User: The target is a lipocalin-like domain-containing protein from Zunongwangia, possibly just one domain of it.

Target sequence: MKKLFLMPMLLVCFLVSSCGSDDDNDPKVSNNLSGTWEVSDVYYEGDANIGEMNYQFIGQSVSFDDYIFVFNNDGTFTSSGAYTAELTMIMNGQEYTIEEAVPYSSVSGNYSIVEDILYFETASEEQEVEIIELSSNRMILNVSGSAALTGGLEGIANVDVMEITLQKQ

Starting minibinder: MRRRRRRRLMAALGARLKRILAEFKKAGYPEEEMIELVMQYIKYAVAYMFLGFDPSVEAIEEAFDRIEEKLRRLRR

Structure prediction before any mutation:
Amino acid sequence: MKKLFLMPMLLVCFLVSSCGSDDDNDPKVSNNLSGTWEVSDVYYEGDANIGEMNYQFIGQSVSFDDYIFVFNNDGTFTSSGAYTAELTMIMNGQEYTIEEAVPYSSVSGNYSIVEDILYFETASEEQEVEIIELSSNRMILNVSGSAALTGGLEGIANVDVMEITLQKQ
Amino acid sequence: MRRRRRRRLMAALGARLKRILAEFKKAGYPEEEMIELVMQYIKYAVAYMFLGFDPSVEAIEEAFDRIEEKLRRLRR
Repeated sequence: MKKLFLMPMLLVCFLVSSCGSDDDNDPKVSNNLSGTWEVSDVYYEGDANIGEMNYQFIGQSVSFDDYIFVFNNDGTFTSSGAYTAELTMIMNGQEYTIEEAVPYSSVSGNYSIVEDILYFETASEEQEVEIIELSSNRMILNVSGSAALTGGLEGIANVDVMEITLQKQ
Repeated sequence: MRRRRRRRLMAALGARLKRILAEFKKAGYPEEEMIELVMQYIKYAVAYMFLGFDPSVEAIEEAFDRIEEKLRRLRR
């Protein structure tokens, strides 16, 4: 764990906290989240029912086009960018693979952190994700169980795990 | 308000896919195209899943349109 400043910085663990103070005796907690983060990995897995067969699937990012998040000290964020993922479906040794770009998009809104949960609020959605890892330069989020998929994938597929890895700039 | 419209859109897309898959089954259409369509839909839905990341619906609707046209030709 490190200190200082004022810096493109910092921090830790299960709880977002940092101890670094030496100015007005104001023990401000440095927020490791503040700053610009580049998405460096998108991974997901689950299963799909097609006809009477059950297929396992894995999605894996293979390239990115400036997929970033900017978290501000005032509790606002922006995100924009695109990525390409390879999706593979597997049953009984049969393998089907496609590789397609996820189209460029942008979004903005508010965020907050309570313990290991990162909350997002945008014009279109409220969402909470689990912070699996948060350090001064790396973050891993678990995005399983999205309400957005409830009606769209019901009876078609289940996404069991979705993890996003970000690197601080 | 936007949240309700997008959720309704996803439910409609899911229902459309289910109907297309049922028609695949009736027509005896190649399993590979059915699997590819489901894979494209999963990628779209996953992109939509995170943070209201809002990919264009046009790509998945074009895939649905293409498959439905092929199904119509098979019924002739």

All structures and binding outcomes here are computed by a model rather than measured.

What does I42T do in the binder's second helix?

Model: It is predicted to be damaging. Ile42 rests against the target's Phe57, Leu87 and Ala157. Threonine hydrogen-bonds to target Tyr55 but loses Ala157, and the binder shifts position. This greasy patch probably prefers the larger, nonpolar side chain.

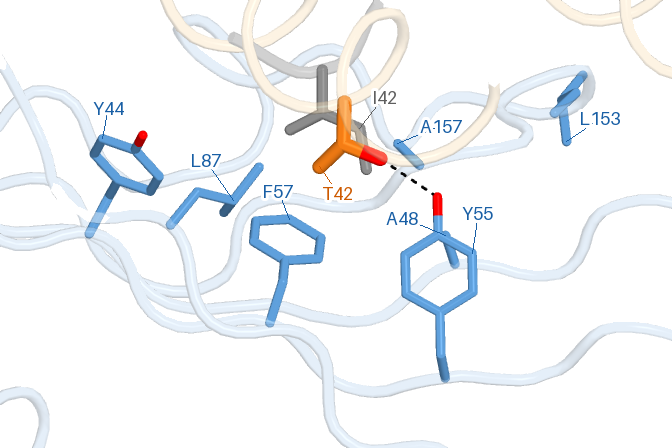
I42T near target Tyr55, Phe57, Leu87 and Ala157, with the old side chain gray, the new one orange and target residues blue. Only one of the repeated predictions is pictured each time, with dashes for its possible hydrogen bonds; the text goes by what most predictions agree on, which may be fewer bonds.

User: What about V38W, a turn earlier?

Model: This candidate underperforms in silico. Val38 touches only target Ile50, while tryptophan also reaches Ala48, Asn49, Met89 and Ile156. However, the binder's Leu17 and Lys18 lose contacts with target Ile156 and Glu154, suggesting that the bulky ring displaces the first helix.

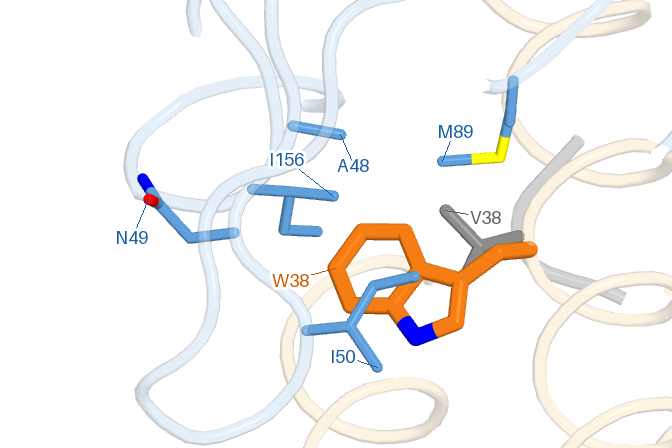
V38W with target Ala48, Asn49, Ile50, Met89 and Ile156.

User: And K43V, in the same helix?

Model: The edit is predicted to be advantageous and enters the baseline. Lys43 hydrogen-bonds to the backbone of target Ala85 and Glu100. Valine gives up those bonds but stays against Leu87 and Glu100, and the binder's Tyr44 gains a hydrogen bond to Glu100. A compact, nonpolar side chain may suit Leu87 while leaving room for its neighbors.

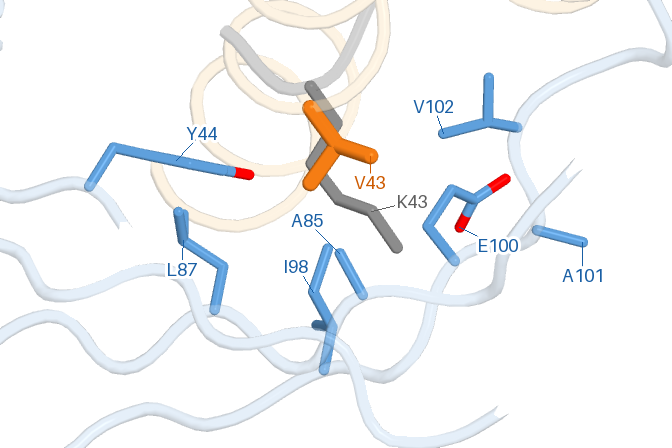
K43V with target Ala85, Leu87, Ile98 and Glu100.

User: How does S56H fare in the loop after that helix?

Model: It is predicted to be tolerated, with essentially no change, so the baseline keeps serine. Ser56 grazes target Pro103, whereas histidine lies against both Val102 and Pro103. The binder's Gln40 also loses target Ile98, so gains and losses may cancel.

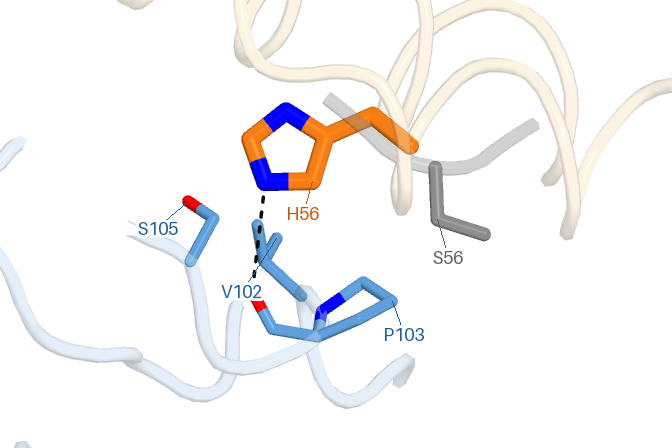
S56H beside target Val102, Pro103 and Ser105.

User: What happens with R3P and Q40R together?

Model: The pair outperforms in silico, and both edits join K43V in the baseline. Near the binder's N-terminus, proline gives up Arg3's salt bridge to target Glu126 and only brushes Ser124. In the second helix, Arg40 turns Gln40's hydrogen bond with target Glu100 into a salt bridge, still lying along Ile98. That charge pairing is a plausible benefit, but neither edit is tested alone.

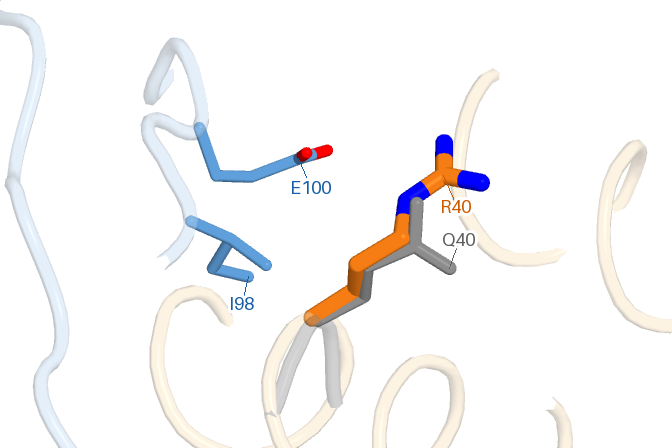
Q40R with target Ile98 and Glu100.

User: What about combining I42S with S56W?

Model: This is predicted to destabilize the complex severely. Ser42 loses isoleucine's contacts with target Phe57 and Ala157 and hardly reaches Leu87, while Trp56 leans on target Pro103. The earlier threonine result makes lost hydrophobic bulk at position 42 a likely cause, though tryptophan may contribute.

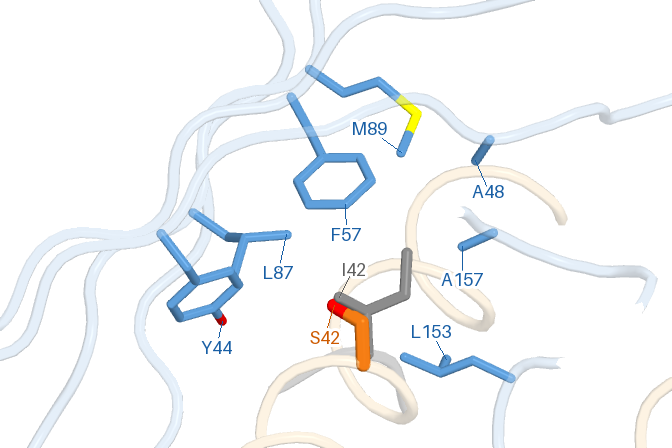
I42S with target Phe57, Leu87 and Ala157.

User: How does the binder's loop respond to F53D?

Model: The edit is computed to be unfavorable. Phe53 nestles among the target's Val42, Tyr67, Phe69, Tyr83 and Ile164. Aspartate instead sits by Ser105 and hydrogen-bonds to the backbone of Ser106, which apparently cannot make up for vacating an aromatic pocket.

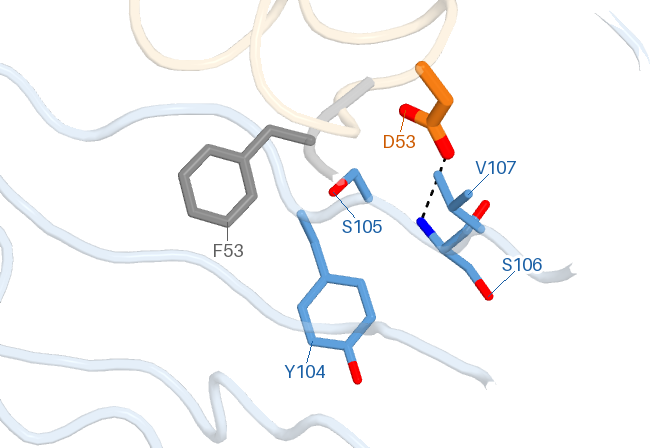
F53D near target Ser105 and Ser106, with the old binder overlaid on the new pose.

User: And M39A with E58R?

Model: Together they underperform in silico. Met39 stretches across target Leu87, Met89, Tyr96, Thr97 and Ile98, of which alanine retains only Met89 and Ile98. Position 58, in the third helix, makes no lasting target contact with either side chain. Lost packing at position 39 is the likelier explanation, although it is not isolated.

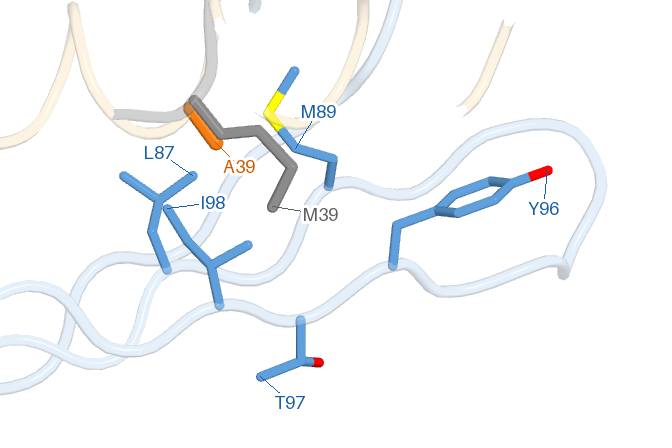
M39A with target Leu87, Met89, Tyr96, Thr97 and Ile98.

User: What does V38I do?

Model: It is predicted to be damaging. Isoleucine touches target Ile50 just as valine does, while the binder's distant Phe53 loses target Val42 and Phe69. The local contacts do not explain this, but with tryptophan also unfavorable, room at position 38 may be limited.

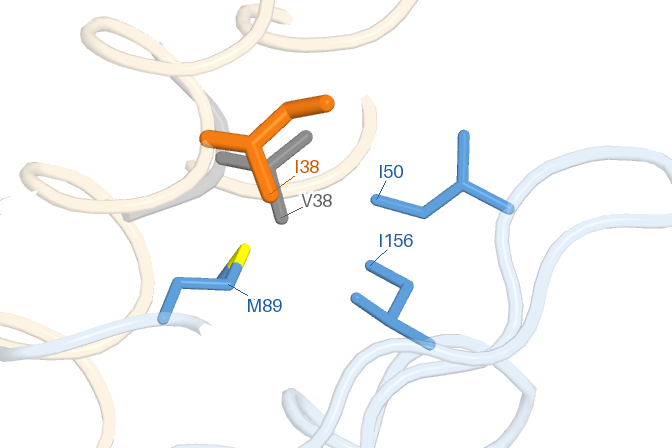
V38I near target Ile50, Met89 and Ile156.

User: How about reversing a second-helix charge with E36K?

Model: The reversal is computed to be unfavorable. Glu36 skims target Ile98, and lysine makes fuller contact there but gains no salt bridge. The binder's Met49, Gly52 and Phe53 lose contacts farther away, with no clear link to the edit.

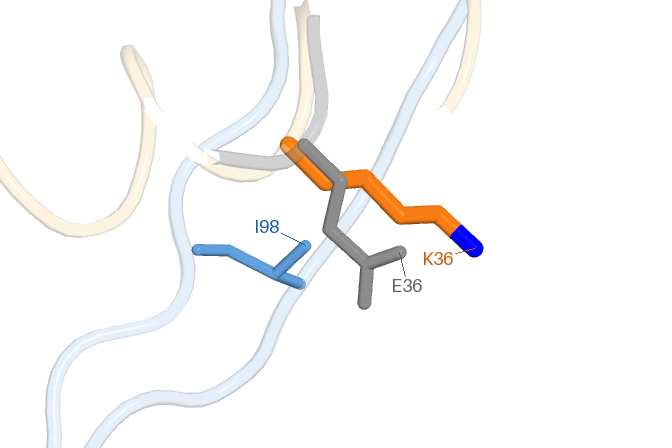
E36K beside target Ile98.

User: What is the effect of P55V in the loop?

Model: Valine is predicted to destabilize the complex. Pro55 fits against target Val102 and Pro103, whereas valine only grazes Pro103 and Ser105. Proline's ring may both supply packing and hold the loop in a suitable shape.

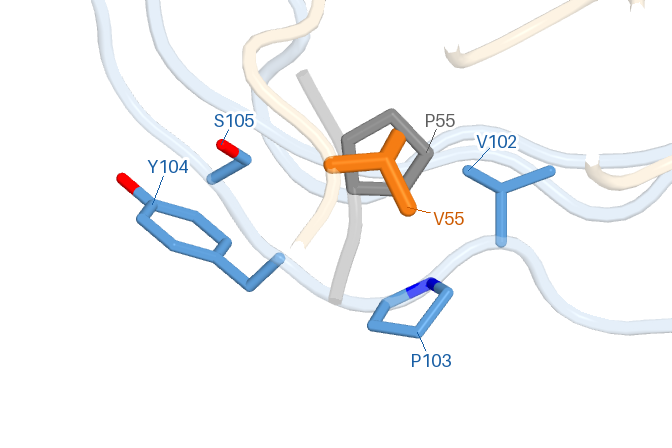
P55V with target Val102, Pro103 and Ser105.

User: What if A12E accompanies F53D?

Model: That candidate underperforms in silico. Position 12, in the first helix, has no persistent target contact as alanine or glutamate. Asp53 again abandons the aromatic pocket, settling by target Ser105, Ser106 and Val107. Since F53D is unfavorable alone, it probably accounts for this result.

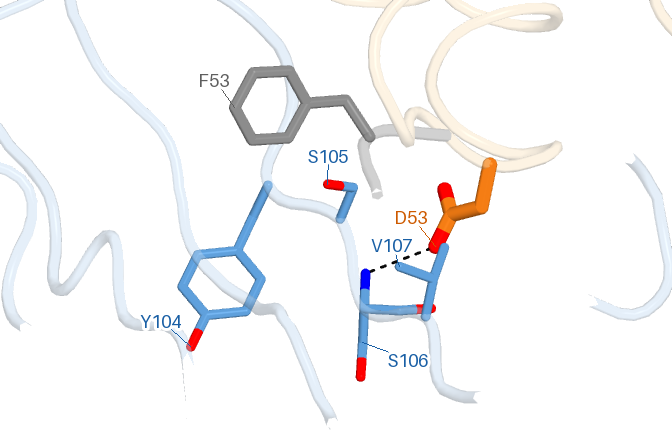
F53D near target Ser105, Ser106 and Val107, with the old binder overlaid on the new pose.

User: And E31L, early in the second helix?

Model: It is computed to be unfavorable. Glu31 only brushes target Tyr55, and leucine makes similarly faint contact with Ile50 and Tyr55. These contacts explain little, though a hydrophobic side chain may be poorly placed at the rim of the interface.

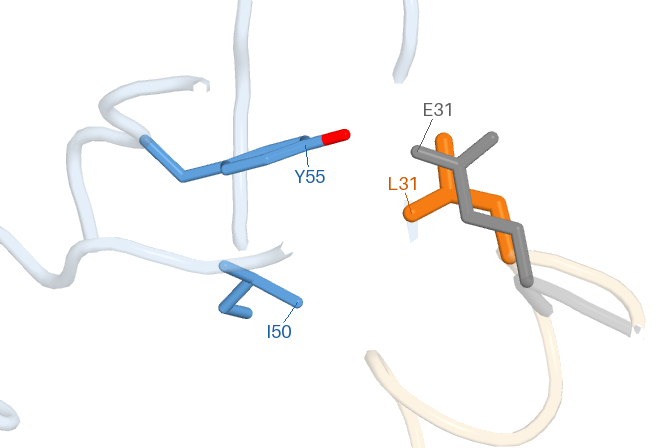
E31L near target Ile50 and Tyr55.

User: How does L17A fare in the first helix?

Model: It is predicted to be highly damaging. Leu17 sits against target Ile156, which alanine scarcely reaches, and the binder's Met49, Gly52 and Phe53 also lose contacts. So large an effect suggests that leucine may support the binder's own helix packing as well as the interface.

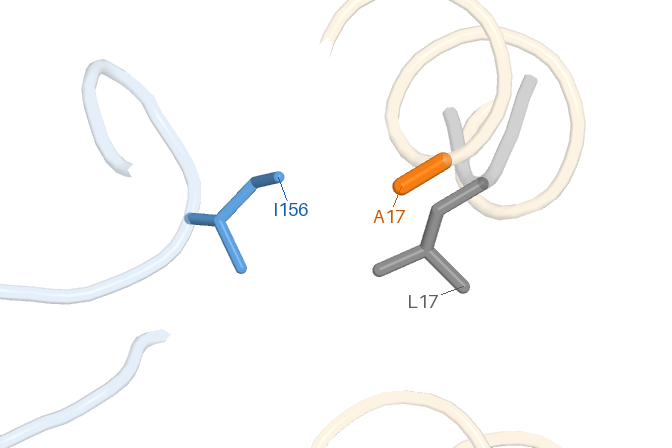
L17A beside target Ile156.

User: What about G14A with F50L?

Model: The combination is computed to be unfavorable. Ala14, in the first helix, meets target Gly152 more fully than glycine does. In the loop, Phe50 fills a pocket of target Phe69, Phe120, Val129, Leu141, Val143 and Ile164. Leucine keeps only Ile164 of these and moves toward Val42, Tyr67, Tyr83 and Met162. Leaving that pocket probably matters, but the edits cannot be separated.

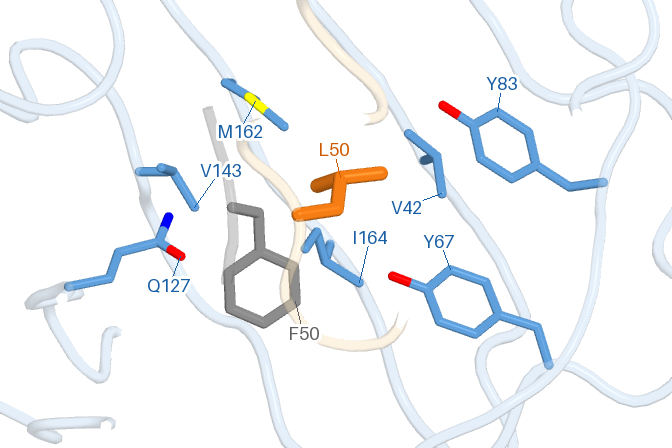
F50L with target Val42, Tyr67, Tyr83, Met162 and Ile164.

User: What does K18E do in the first helix?

Model: It is predicted to destabilize the complex. Both side chains touch target Ile156, but only lysine hydrogen-bonds to the backbone of Glu154. Glutamate cannot donate that bond, and its negative charge may be unwelcome on this acidic target.

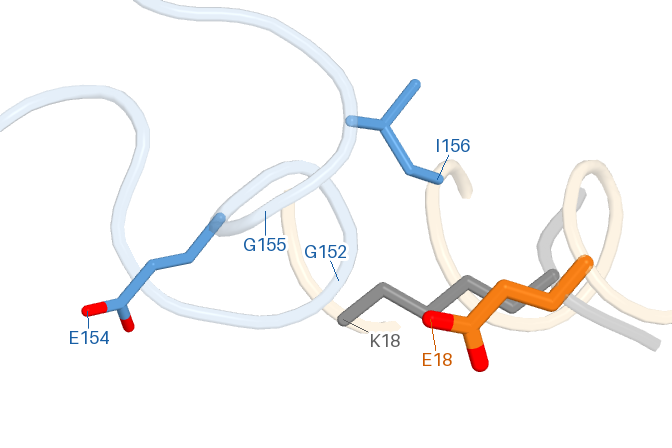
K18E near target Glu154, Gly155 and Ile156.

User: And M49F, at the end of the second helix?

Model: Phenylalanine underperforms in silico. The backbone hydrogen bond to target Gln127 survives, but Met49's contacts with Thr150, Leu153, Val159 and Met162 give way to Leu149. A flexible chain may fit here better than a rigid ring, though several candidates with distant edits also lose some of these contacts.

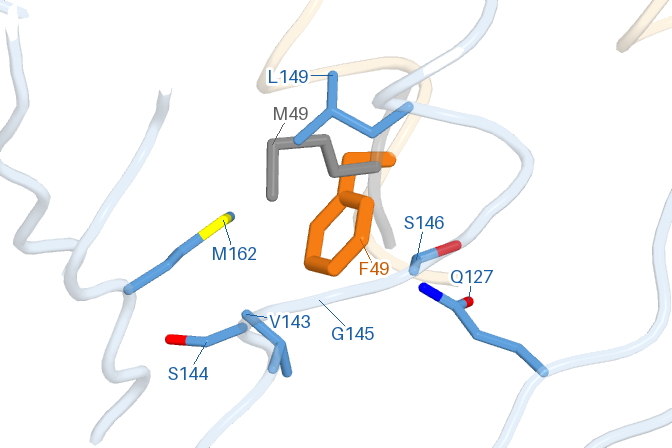
M49F with target Gln127, Leu149 and Met162.

User: How do E31N and I35A fare together?

Model: They are predicted to be damaging. Asn31 improves on glutamate's faint contact, touching target Ile50 and hydrogen-bonding to Tyr55. Meanwhile Ala35 loses isoleucine's hold on target Ile50, Tyr55 and Tyr96 and meets Met91 instead. The lost packing may outweigh the new bond, but neither edit is isolated.

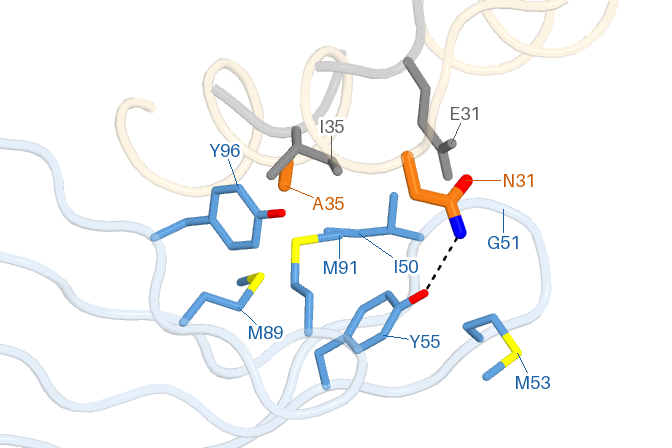
E31N and I35A with target Ile50, Tyr55, Met91 and Tyr96.

User: Which design is best overall?

Model: It is the baseline carrying R3P, Q40R and K43V, which far outperforms the starting design in silico and has a confidently predicted interface.

Final sequence: MRPRRRRRLMAALGARLKRILAEFKKAGYPEEEMIELVMRYIVYAVAYMFLGFDPSVEAIEEAFDRIEEKLRRLRR

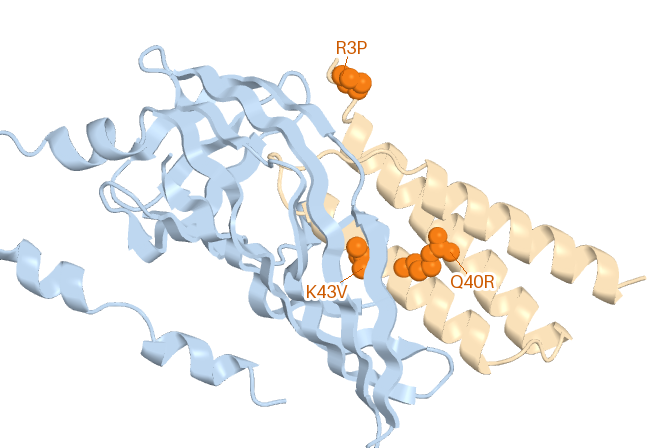
The final complex, with the target pale blue, the binder pale orange and side chains that differ from the start as orange spheres.

User: What does this target want from a binder?

Model: The predictions favor a hydrophobic second helix and loop. The binder's Ile42 covers target Phe57 and Leu87, Phe53 occupies the pocket around target Tyr67, Phe69 and Tyr83, and Leu17 rests on target Ile156. Flexible Met49 and rigid Pro55 are each preferred to the alternative tried. Ile35, Met39 and Phe50 also appear to need their nonpolar bulk, although that evidence comes from paired edits.

Compact valines are favored at binder positions 38 and 43. Positive side chains seem useful where they have a partner, as Lys18 does in the backbone of target Glu154 and Arg40, less certainly, in target Glu100.

The predictions argue against shrinking the hydrophobic anchors or making them polar, enlarging position 38, reversing the charge at 18 or 36, and placing leucine at 31. Extra contacts alone are a poor guide, since an edited side chain can gain them while the rest of the interface loses its fit.